The target is a GCAxxG_C_C family protein from a Bacteroidales bacterium.

Target sequence: MNERVINKSKEYFNSGLGCAESVLLAITEAKNIQSELIPGIATGFCGGISRTNNMCGAVTGAIIAINLLYGRNKAGDPKEENFNKVQGFLEEFRKTFGTINCTELTGCDLSTESGREKFEVENINLKCTEFTGEATRIALEIIN

Starting nanobody, numbered sequentially like the target: EVQLVESGGGLVQAGGSLRLSCVASGITLGDYAQAWYRQPPGNERDWVATILDDLLLYADSVKGRFTVSRDNAKNTLYLQMNSLEPEDTATYYCWDSKNKIWGQGTLVTVSS

A model of the two together, with the target as the first chain:
Amino acid sequence: MNERVINKSKEYFNSGLGCAESVLLAITEAKNIQSELIPGIATGFCGGISRTNNMCGAVTGAIIAINLLYGRNKAGDPKEENFNKVQGFLEEFRKTFGTINCTELTGCDLSTESGREKFEVENINLKCTEFTGEATRIALEIIN
Amino acid sequence: EVQLVESGGGLVQAGGSLRLSCVASGITLGDYAQAWYRQPPGNERDWVATILDDLLLYADSVKGRFTVSRDNAKNTLYLQMNSLEPEDTATYYCWDSKNKIWGQGTLVTVSS
Repeated sequence: MNERVINKSKEYFNSGLGCAESVLLAITEAKNIQSELIPGIATGFCGGISRTNNMCGAVTGAIIAINLLYGRNKAGDPKEENFNKVQGFLEEFRKTFGTINCTELTGCDLSTESGREKFEVENINLKCTEFTGEATRIALEIIN
Repeated sequence: EVQLVESGGGLVQAGGSLRLSCVASGITLGDYAQAWYRQPPGNERDWVATILDDLLLYADSVKGRFTVSRDNAKNTLYLQMNSLEPEDTATYYCWDSKNKIWGQGTLVTVSS
């Protein structure tokens, strides 16, 4: 199945990449997509969009991966297939975890020093590892 | 055939407790995420709790009162509901992420 790619995304996250970078890199490698822009185009989405209590980085990384396969290159090109796939991803992720918001998923307000300390002290990266793997799995089911 | 069957619902007074069970057949629960949802009368299904390996997540409205767990030997997902309130009245469903299936639901009625 896609288990190797899922495990690779978790390994990337545990090696120091952010959630969005890890999901994107694992999927693009599996699809033989190479670019000097990857994973760096995902960096700002990590940490609930740069520690602003926004969407989970695993979710945004998956959206970027979907965009690379189903995005458009010209203003007149249709976007409906891309939107349908992204909507399907969001529905499945939300069904699995109840939310797509970083702070709600982690219990940590990363915009604050105390929230960042809580993240480290409570090993919240272990939760984010699972969000990363699950986002990768869902994205692969949609893409493959 | 893959199937999820909930049980354990019923009528209970506010402050009481119930334990719901969700028995799976045709799949092994331990490898994928499972979730509990509830559908209050006349409303949409709301997420309640998720279990994925050792990861446990809860909706804010049930934190500290509900506990999700799994018994792999019995292939059964549980939801322990304590300190029940009338607002917890709903049909409770289990959901399996791998097969994307719902159980048939079990009704919980909490009277004041």

Every structure and effect described here is a computed prediction, and none has been confirmed by experiment.

For this binder, L56T+L57W is predicted to help binding. Both mutations lie in CDR2. The new tryptophan keeps the leucine's packing on target F97 and F131, extends it to K127, and hydrogen bonds to the backbone of target L105, which a leucine side chain cannot do. Binder position 56, previously without a steady contact, makes a backbone hydrogen bond to target K127. Either change could account for the gain, and the candidate becomes the incumbent.

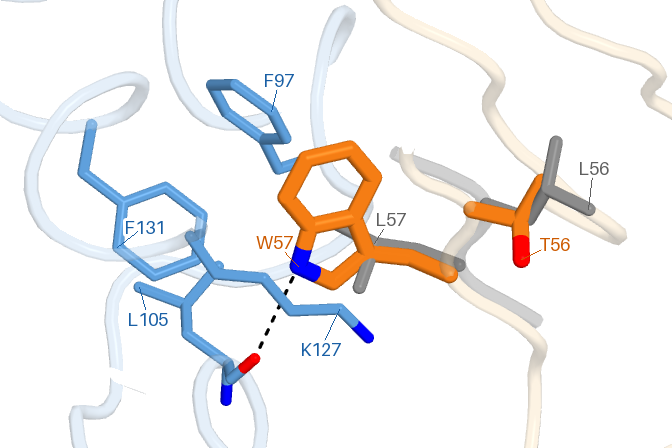
L57W and L56T beside target F97, L105, K127 and F131, with old side chains gray, new ones orange and target residues blue. Only one of the repeated predictions is pictured each time, with dashes for its possible hydrogen bonds; the description keeps to bonds found in a majority of the models.

Per the model, Y32T+T50V+L55D moves binding downward relative to the incumbent. In CDR1, T32 loses the tyrosine's packing on target R137. In CDR2, V50 packs on target T96 and F97 but lacks the hydroxyl that bonded to the T96 backbone. Binder D55 gives up packing on target K127 and sets its carboxylate beside E130, a likely repulsion. New contacts elsewhere, including a salt bridge from binder D53 to target K10, evidently do not compensate.

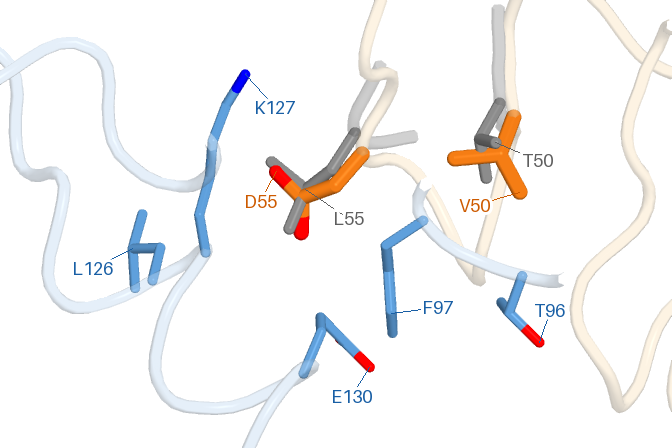
L55D and T50V with target T96, F97, L126, K127 and E130.

It would seem from the prediction that A33P+D53S+S97R leaves affinity higher. In CDR3, a serine that only grazed target T96 becomes an arginine forming salt bridges with target E92 and E141. Binder S53 removes a negative charge near target E130, and P33 in CDR1 settles against target T96 and E134. Better charge matching on this acidic surface is a plausible explanation, though the effects cannot be separated. All three mutations are carried forward.

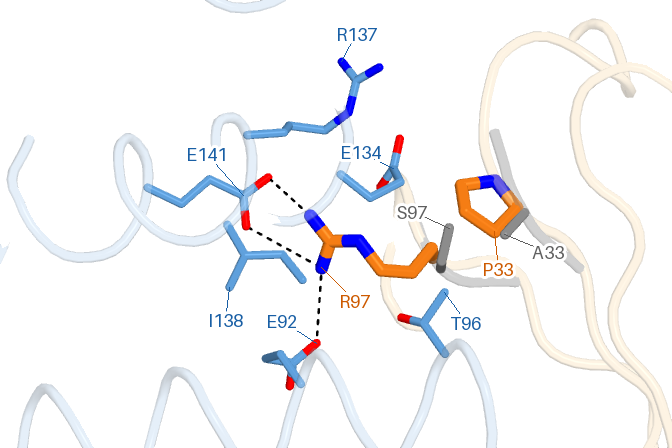
S97R and A33P with target E92, T96, E134, R137 and E141.

With Y32L+L55R+R97N, the binder is predicted to bind much less tightly. The model cannot place this candidate reliably, so I can only say what is removed: the tyrosine on target R137, the leucine on target L126 and K127, and the arginine paired with target E92 and E141. A neutral asparagine cannot make those salt bridges, but any of the changes may be responsible.

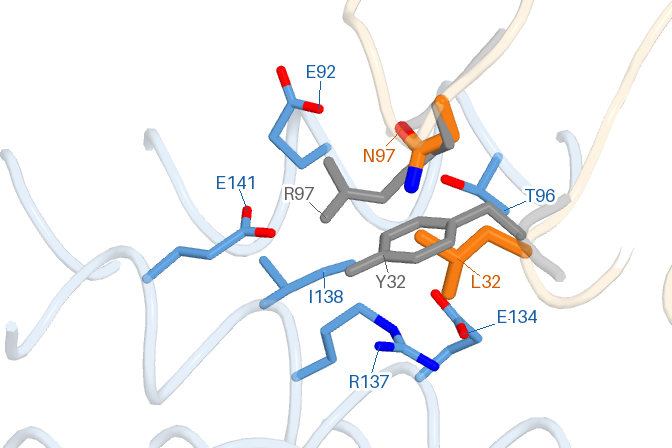
R97N and Y32L, laid onto the earlier design's pose, with target E92, E134, R137 and E141.

Should P33I+S53N+W57K be made, recognition of the target is expected to deteriorate sharply. Again no dependable binding geometry emerges. I suspect binder position 57 most, since a flexible, charged lysine is a poor substitute for an indole lying against target F97 and F131. The candidate also replaces the proline that rested on target T96 and E134, and the serine at the edge of E130.

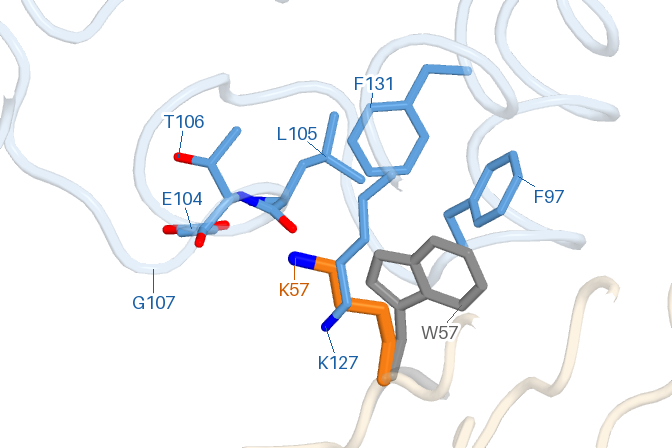
W57K, laid onto the earlier design's pose, with target F97, L105, K127 and F131.

Should T50S+R97L be adopted, the model has the target held far more weakly. Binder S50 preserves the hydrogen bond to the backbone of target T96 but no longer packs on F97, and binder L52 loses that ring too. In CDR3, L97 trades the salt bridges to target E92 and E141 for packing on T96. Lost charge pairing and thinner cover over target F97 may both contribute.

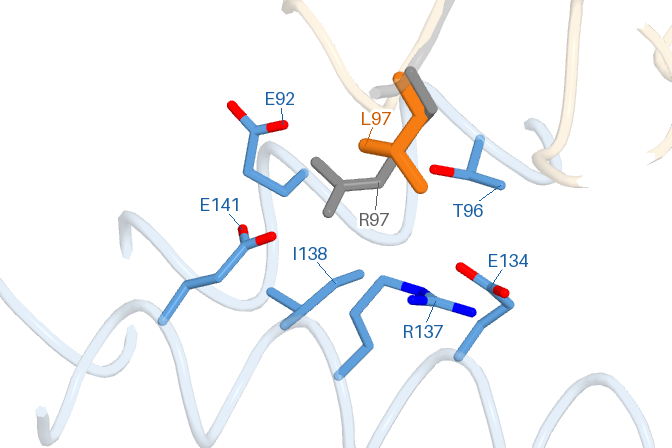
R97L with target E92, T96 and E141.

For this binder, Y32G+L52I+K98W should help binding, according to the model. The CDR3 lysine had no stable partner, whereas W98 hydrogen bonds to target E134 and packs on both E134 and R137. An indole suits such a spot, offering an NH to the carboxylate and a flat face to the arginine. It seems to take over from binder Y32, since G32 leaves target R137 alone. Binder I52 keeps target F97 and E130 but lets go of E134. This is the new incumbent.

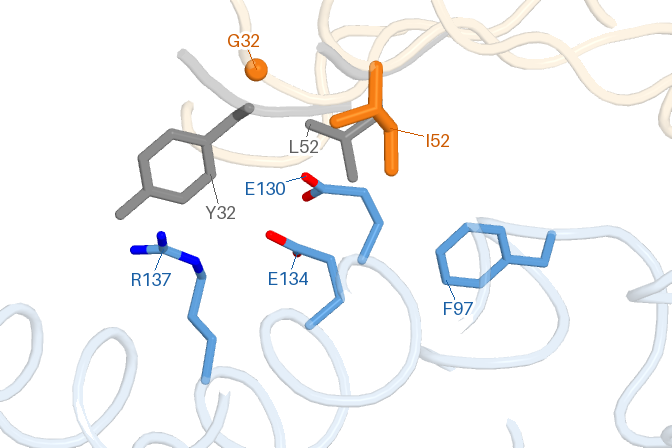
L52I and Y32G with target F97, E130, E134 and R137.

Per the model, binding moves steeply downward after P33H+T56W+W98D. Binder H33 gains a hydrogen bond to target E134 and binder D98 a salt bridge to R137, but the indole's broad packing is gone. Binder W56 merely brushes target K127, without the backbone hydrogen bond. Further off, binder W57 loses its bond to target L105, and binder Y37 and W95 stop packing on target K95. Such scattered losses suggest that the whole interface sits less well.

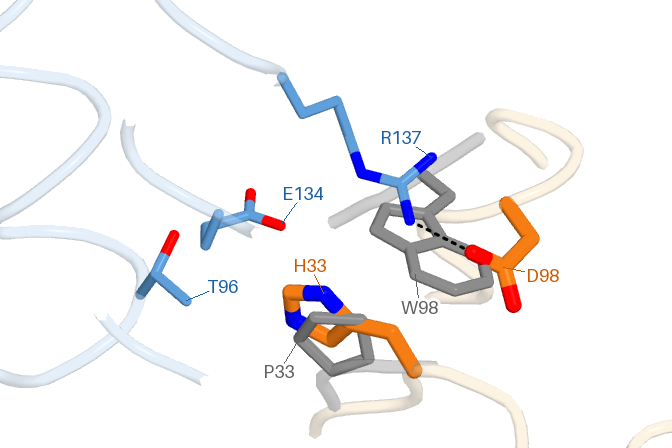
P33H and W98D with target T96, E134 and R137.

It would seem that P33R+T50A+W98G leaves predicted affinity much lower. Binder R33 reaches the site the tryptophan held and forms a salt bridge with target E134, but also brings its positive charge close to R137. With opposite charges side by side, this patch probably suits a neutral ring better. Binder G98 makes no lasting contact, and A50 has no hydroxyl for the backbone of target T96.

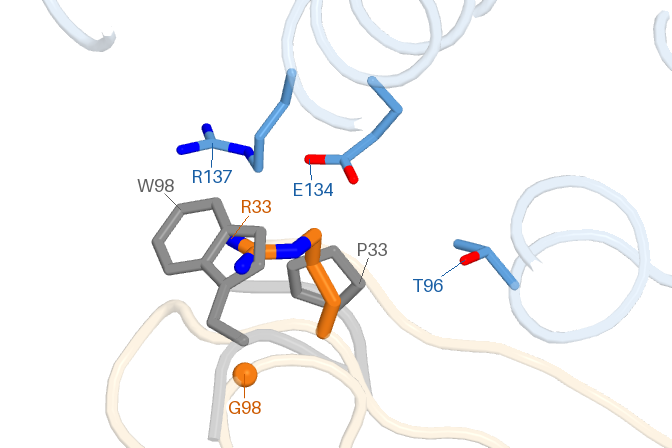
P33R and W98G with target T96, E134 and R137.

With I52V+L55W, the modelled binder appears to grip the target less tightly. The CDR2 side chains keep their partners, V52 on target F97 and E130, and W55 on target L126 and K127. What disappears is the backbone hydrogen bond from binder T56 to target K127. The bulky tryptophan may nudge the loop, or valine may fill its space less well, but the contacts do not settle it.

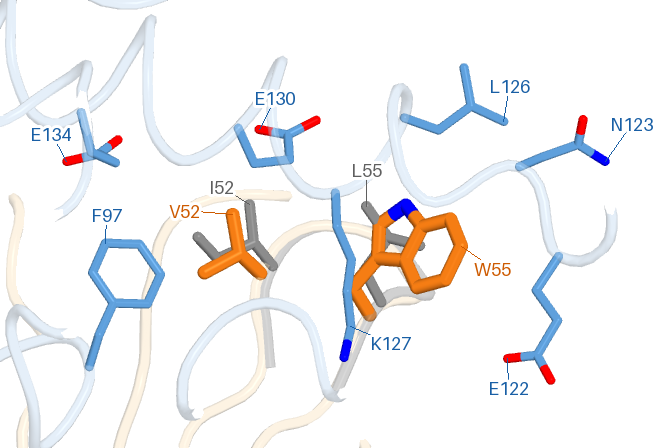
L55W and I52V with target F97, L126, K127 and E130.

Should P33N+I52L+K100R be made, predicted recognition will deteriorate severely. The complex is too uncertain to read contacts from. Leucine at binder position 52 served in earlier incumbents, so suspicion falls more on losing the proline against target E134, or on exchanging the CDR3 lysine that paired with target E141. Arginine keeps that charge, though with a different shape and reach.

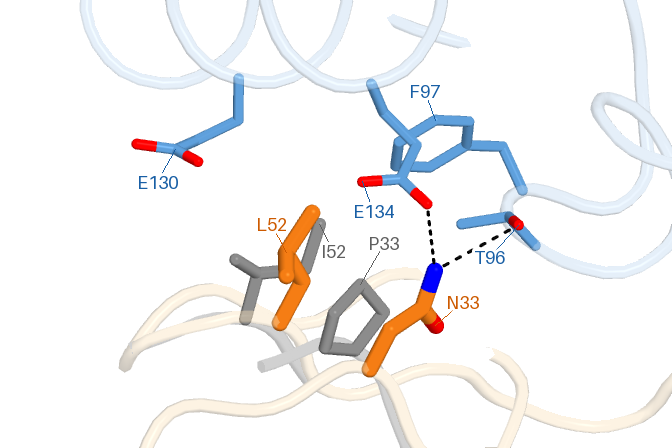
I52L and P33N with target T96, F97, E130 and E134.

Should W57L+R97I+W98K be adopted, the target is expected to be held much more weakly. No trustworthy arrangement is found here either. The candidate removes the tryptophan on target F97, K127 and F131, the tryptophan on target E134 and R137, and the arginine bridging target E92 and E141. With both CDR2 and CDR3 stripped, blame cannot be assigned to one mutation.

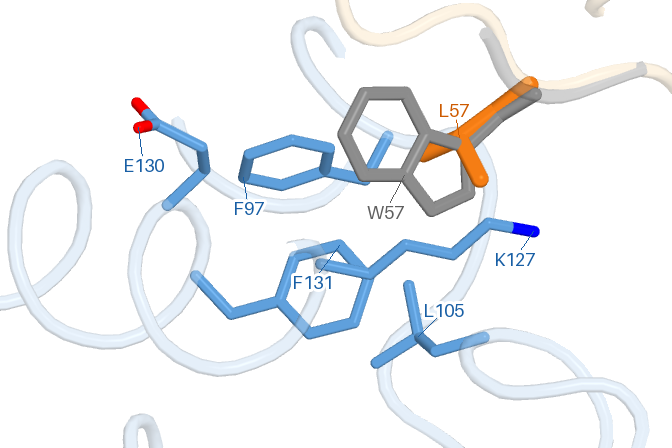
W57L with target F97, L105, K127 and F131.

For this binder, A35V+I52L+R97P is computed to help binding. In CDR1, V35 reaches target T96, which alanine did not steadily touch, and binder L52 recovers packing on target E134. Binder P97 also packs on target T96, giving up the arginine's salt bridges and its contact with I138. However, binder K100 now pairs with target E92 as well as E141, so the arginine's charge appears dispensable in this setting. Proline may also stiffen CDR3. The candidate becomes the incumbent.

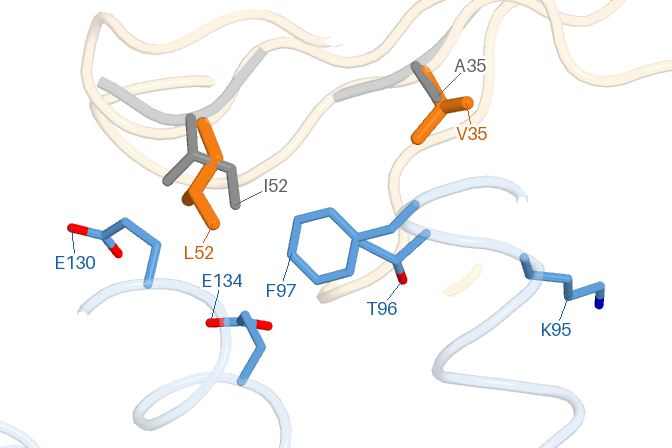
I52L and A35V with target T96, F97, E130 and E134.

Per the model, L52F+L55I+K100E sends binding a long way downward. Binder E100 loses the lysine's salt bridges to target E92 and E141 and finds no other partner. That charge reversal is the likeliest cause, since the proline at binder position 97 cannot stand in. CDR2 suffers too: F52 loses target E130, and although I55 keeps target L126 and K127, neighboring T56 loses its backbone hydrogen bond.

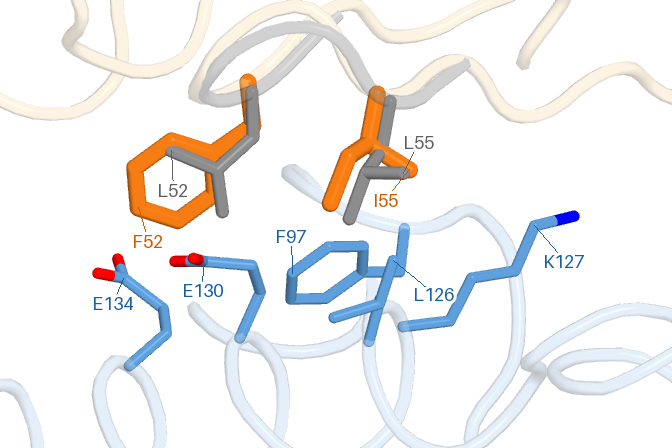
L52F and L55I with target F97, L126, K127 and E130.

It would seem that V35A+L52V+W57F leaves computed affinity far lower. Each side chain shrinks, and each gives something up. Binder A35 no longer reaches target T96, and V52 keeps only target E130, losing F97 and E134. Binder F57 still packs on target F97, K127 and F131 but has no NH for the backbone of L105. This suggests that tryptophan offers more than an aromatic surface, although the effect is not isolated.

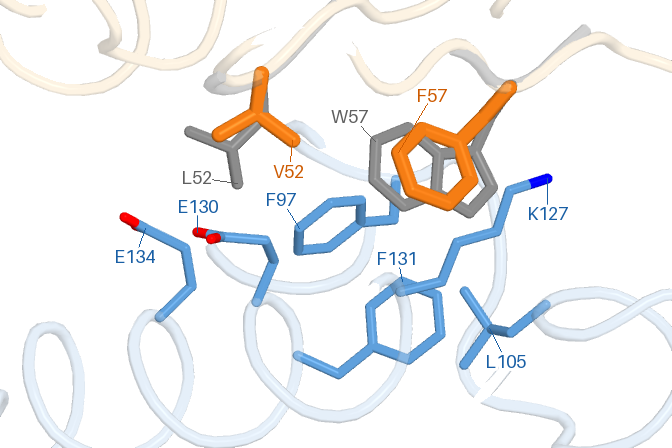
W57F and L52V with target F97, L105, K127, E130, F131 and E134.

With L52A+L55M+P97A, the binder appears less tightly bound in the prediction. Binder M55 keeps the leucine's partners, target L126 and K127, but the alanines seem too small. Binder A52 loses target F97 and E134, while A97 only skims target T96 and its surroundings. Binder W98 also stops packing on target E134. New packing by binder P33 on target T96, and by T50 on T96 and F97, may soften the loss.

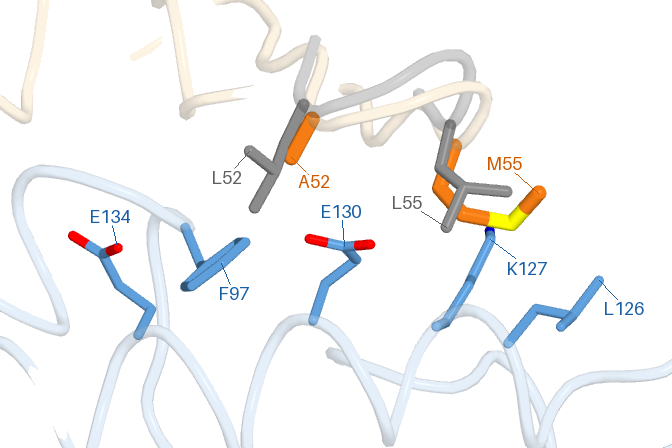
L55M and L52A with target F97, L126, K127, E130 and E134.

Should L52F+P97K be made, recognition is predicted to deteriorate markedly. Binder F52 keeps all the leucine's partners, and K97 looks well connected, with salt bridges to target E92 and E134, a hydrogen bond to the E92 backbone, and packing on T96, E134 and I138. Yet binder K100 loses target E92, and binder V35 loses target T96. The lysines may compete, or phenylalanine may crowd the interface, but the contacts alone do not explain so large a drop.

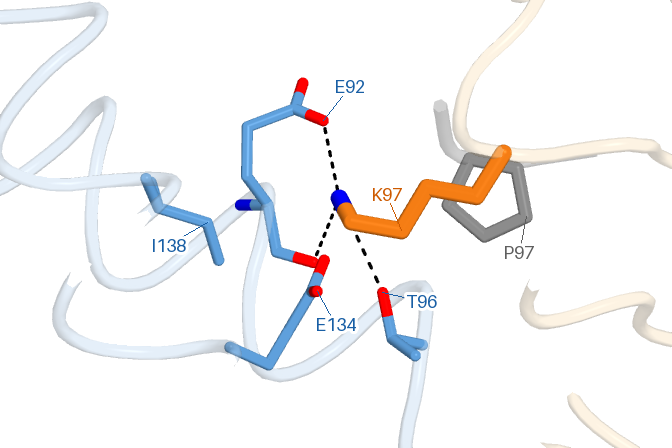
P97K with target E92, T96, E134 and I138.

The best design overall is the incumbent established by A35V+I52L+R97P. Relative to the start it carries Y32G+A33P+A35V+D53S+L56T+L57W+S97P+K98W, with position 52 back at leucine. Its interface is modelled confidently, and its predicted binding is far better than that of the starting nanobody.

Final sequence: EVQLVESGGGLVQAGGSLRLSCVASGITLGDGPQVWYRQPPGNERDWVATILSDLTWYADSVKGRFTVSRDNAKNTLYLQMNSLEPEDTATYYCWDPWNKIWGQGTLVTVSS

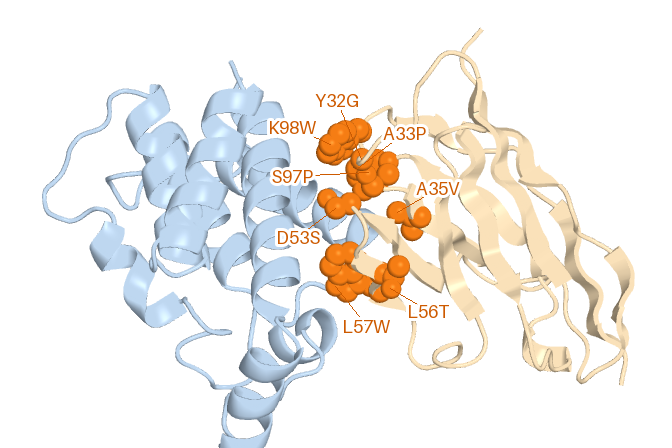
The whole final complex, with the target pale blue, the binder pale orange and side chains that differ from the start as orange spheres.

What the predictions favor against this target is close packing around its T96, F97 and F131, with well-placed polar contacts around that core. Binder position 57 prefers tryptophan, which covers both phenylalanines and bonds to the backbone of target L105. Position 52 prefers a medium aliphatic side chain, leucine in the best design, and position 55 a leucine on target L126 and K127. Binder T50 and T56 hydrogen bond to target T96 and K127 respectively, while compact V35 and P97 pack on target T96. The framework contributes too, with Y37 on target K95 and W47 on target F97 and G98, though neither was varied.

Around the charged residues, the predictions favor tryptophan at binder position 98 across target E134 and R137, lysine at 100 for target E92 and E141, and a neutral serine at 53, which ends up hydrogen bonded to target E130. They argue against acidic side chains facing the target's glutamates, replacing either added tryptophan or P33, putting very small or aromatic residues at binder position 52, and adding salt bridges at the expense of established packing. Because the mutations always came in groups, these preferences are inferences from combinations.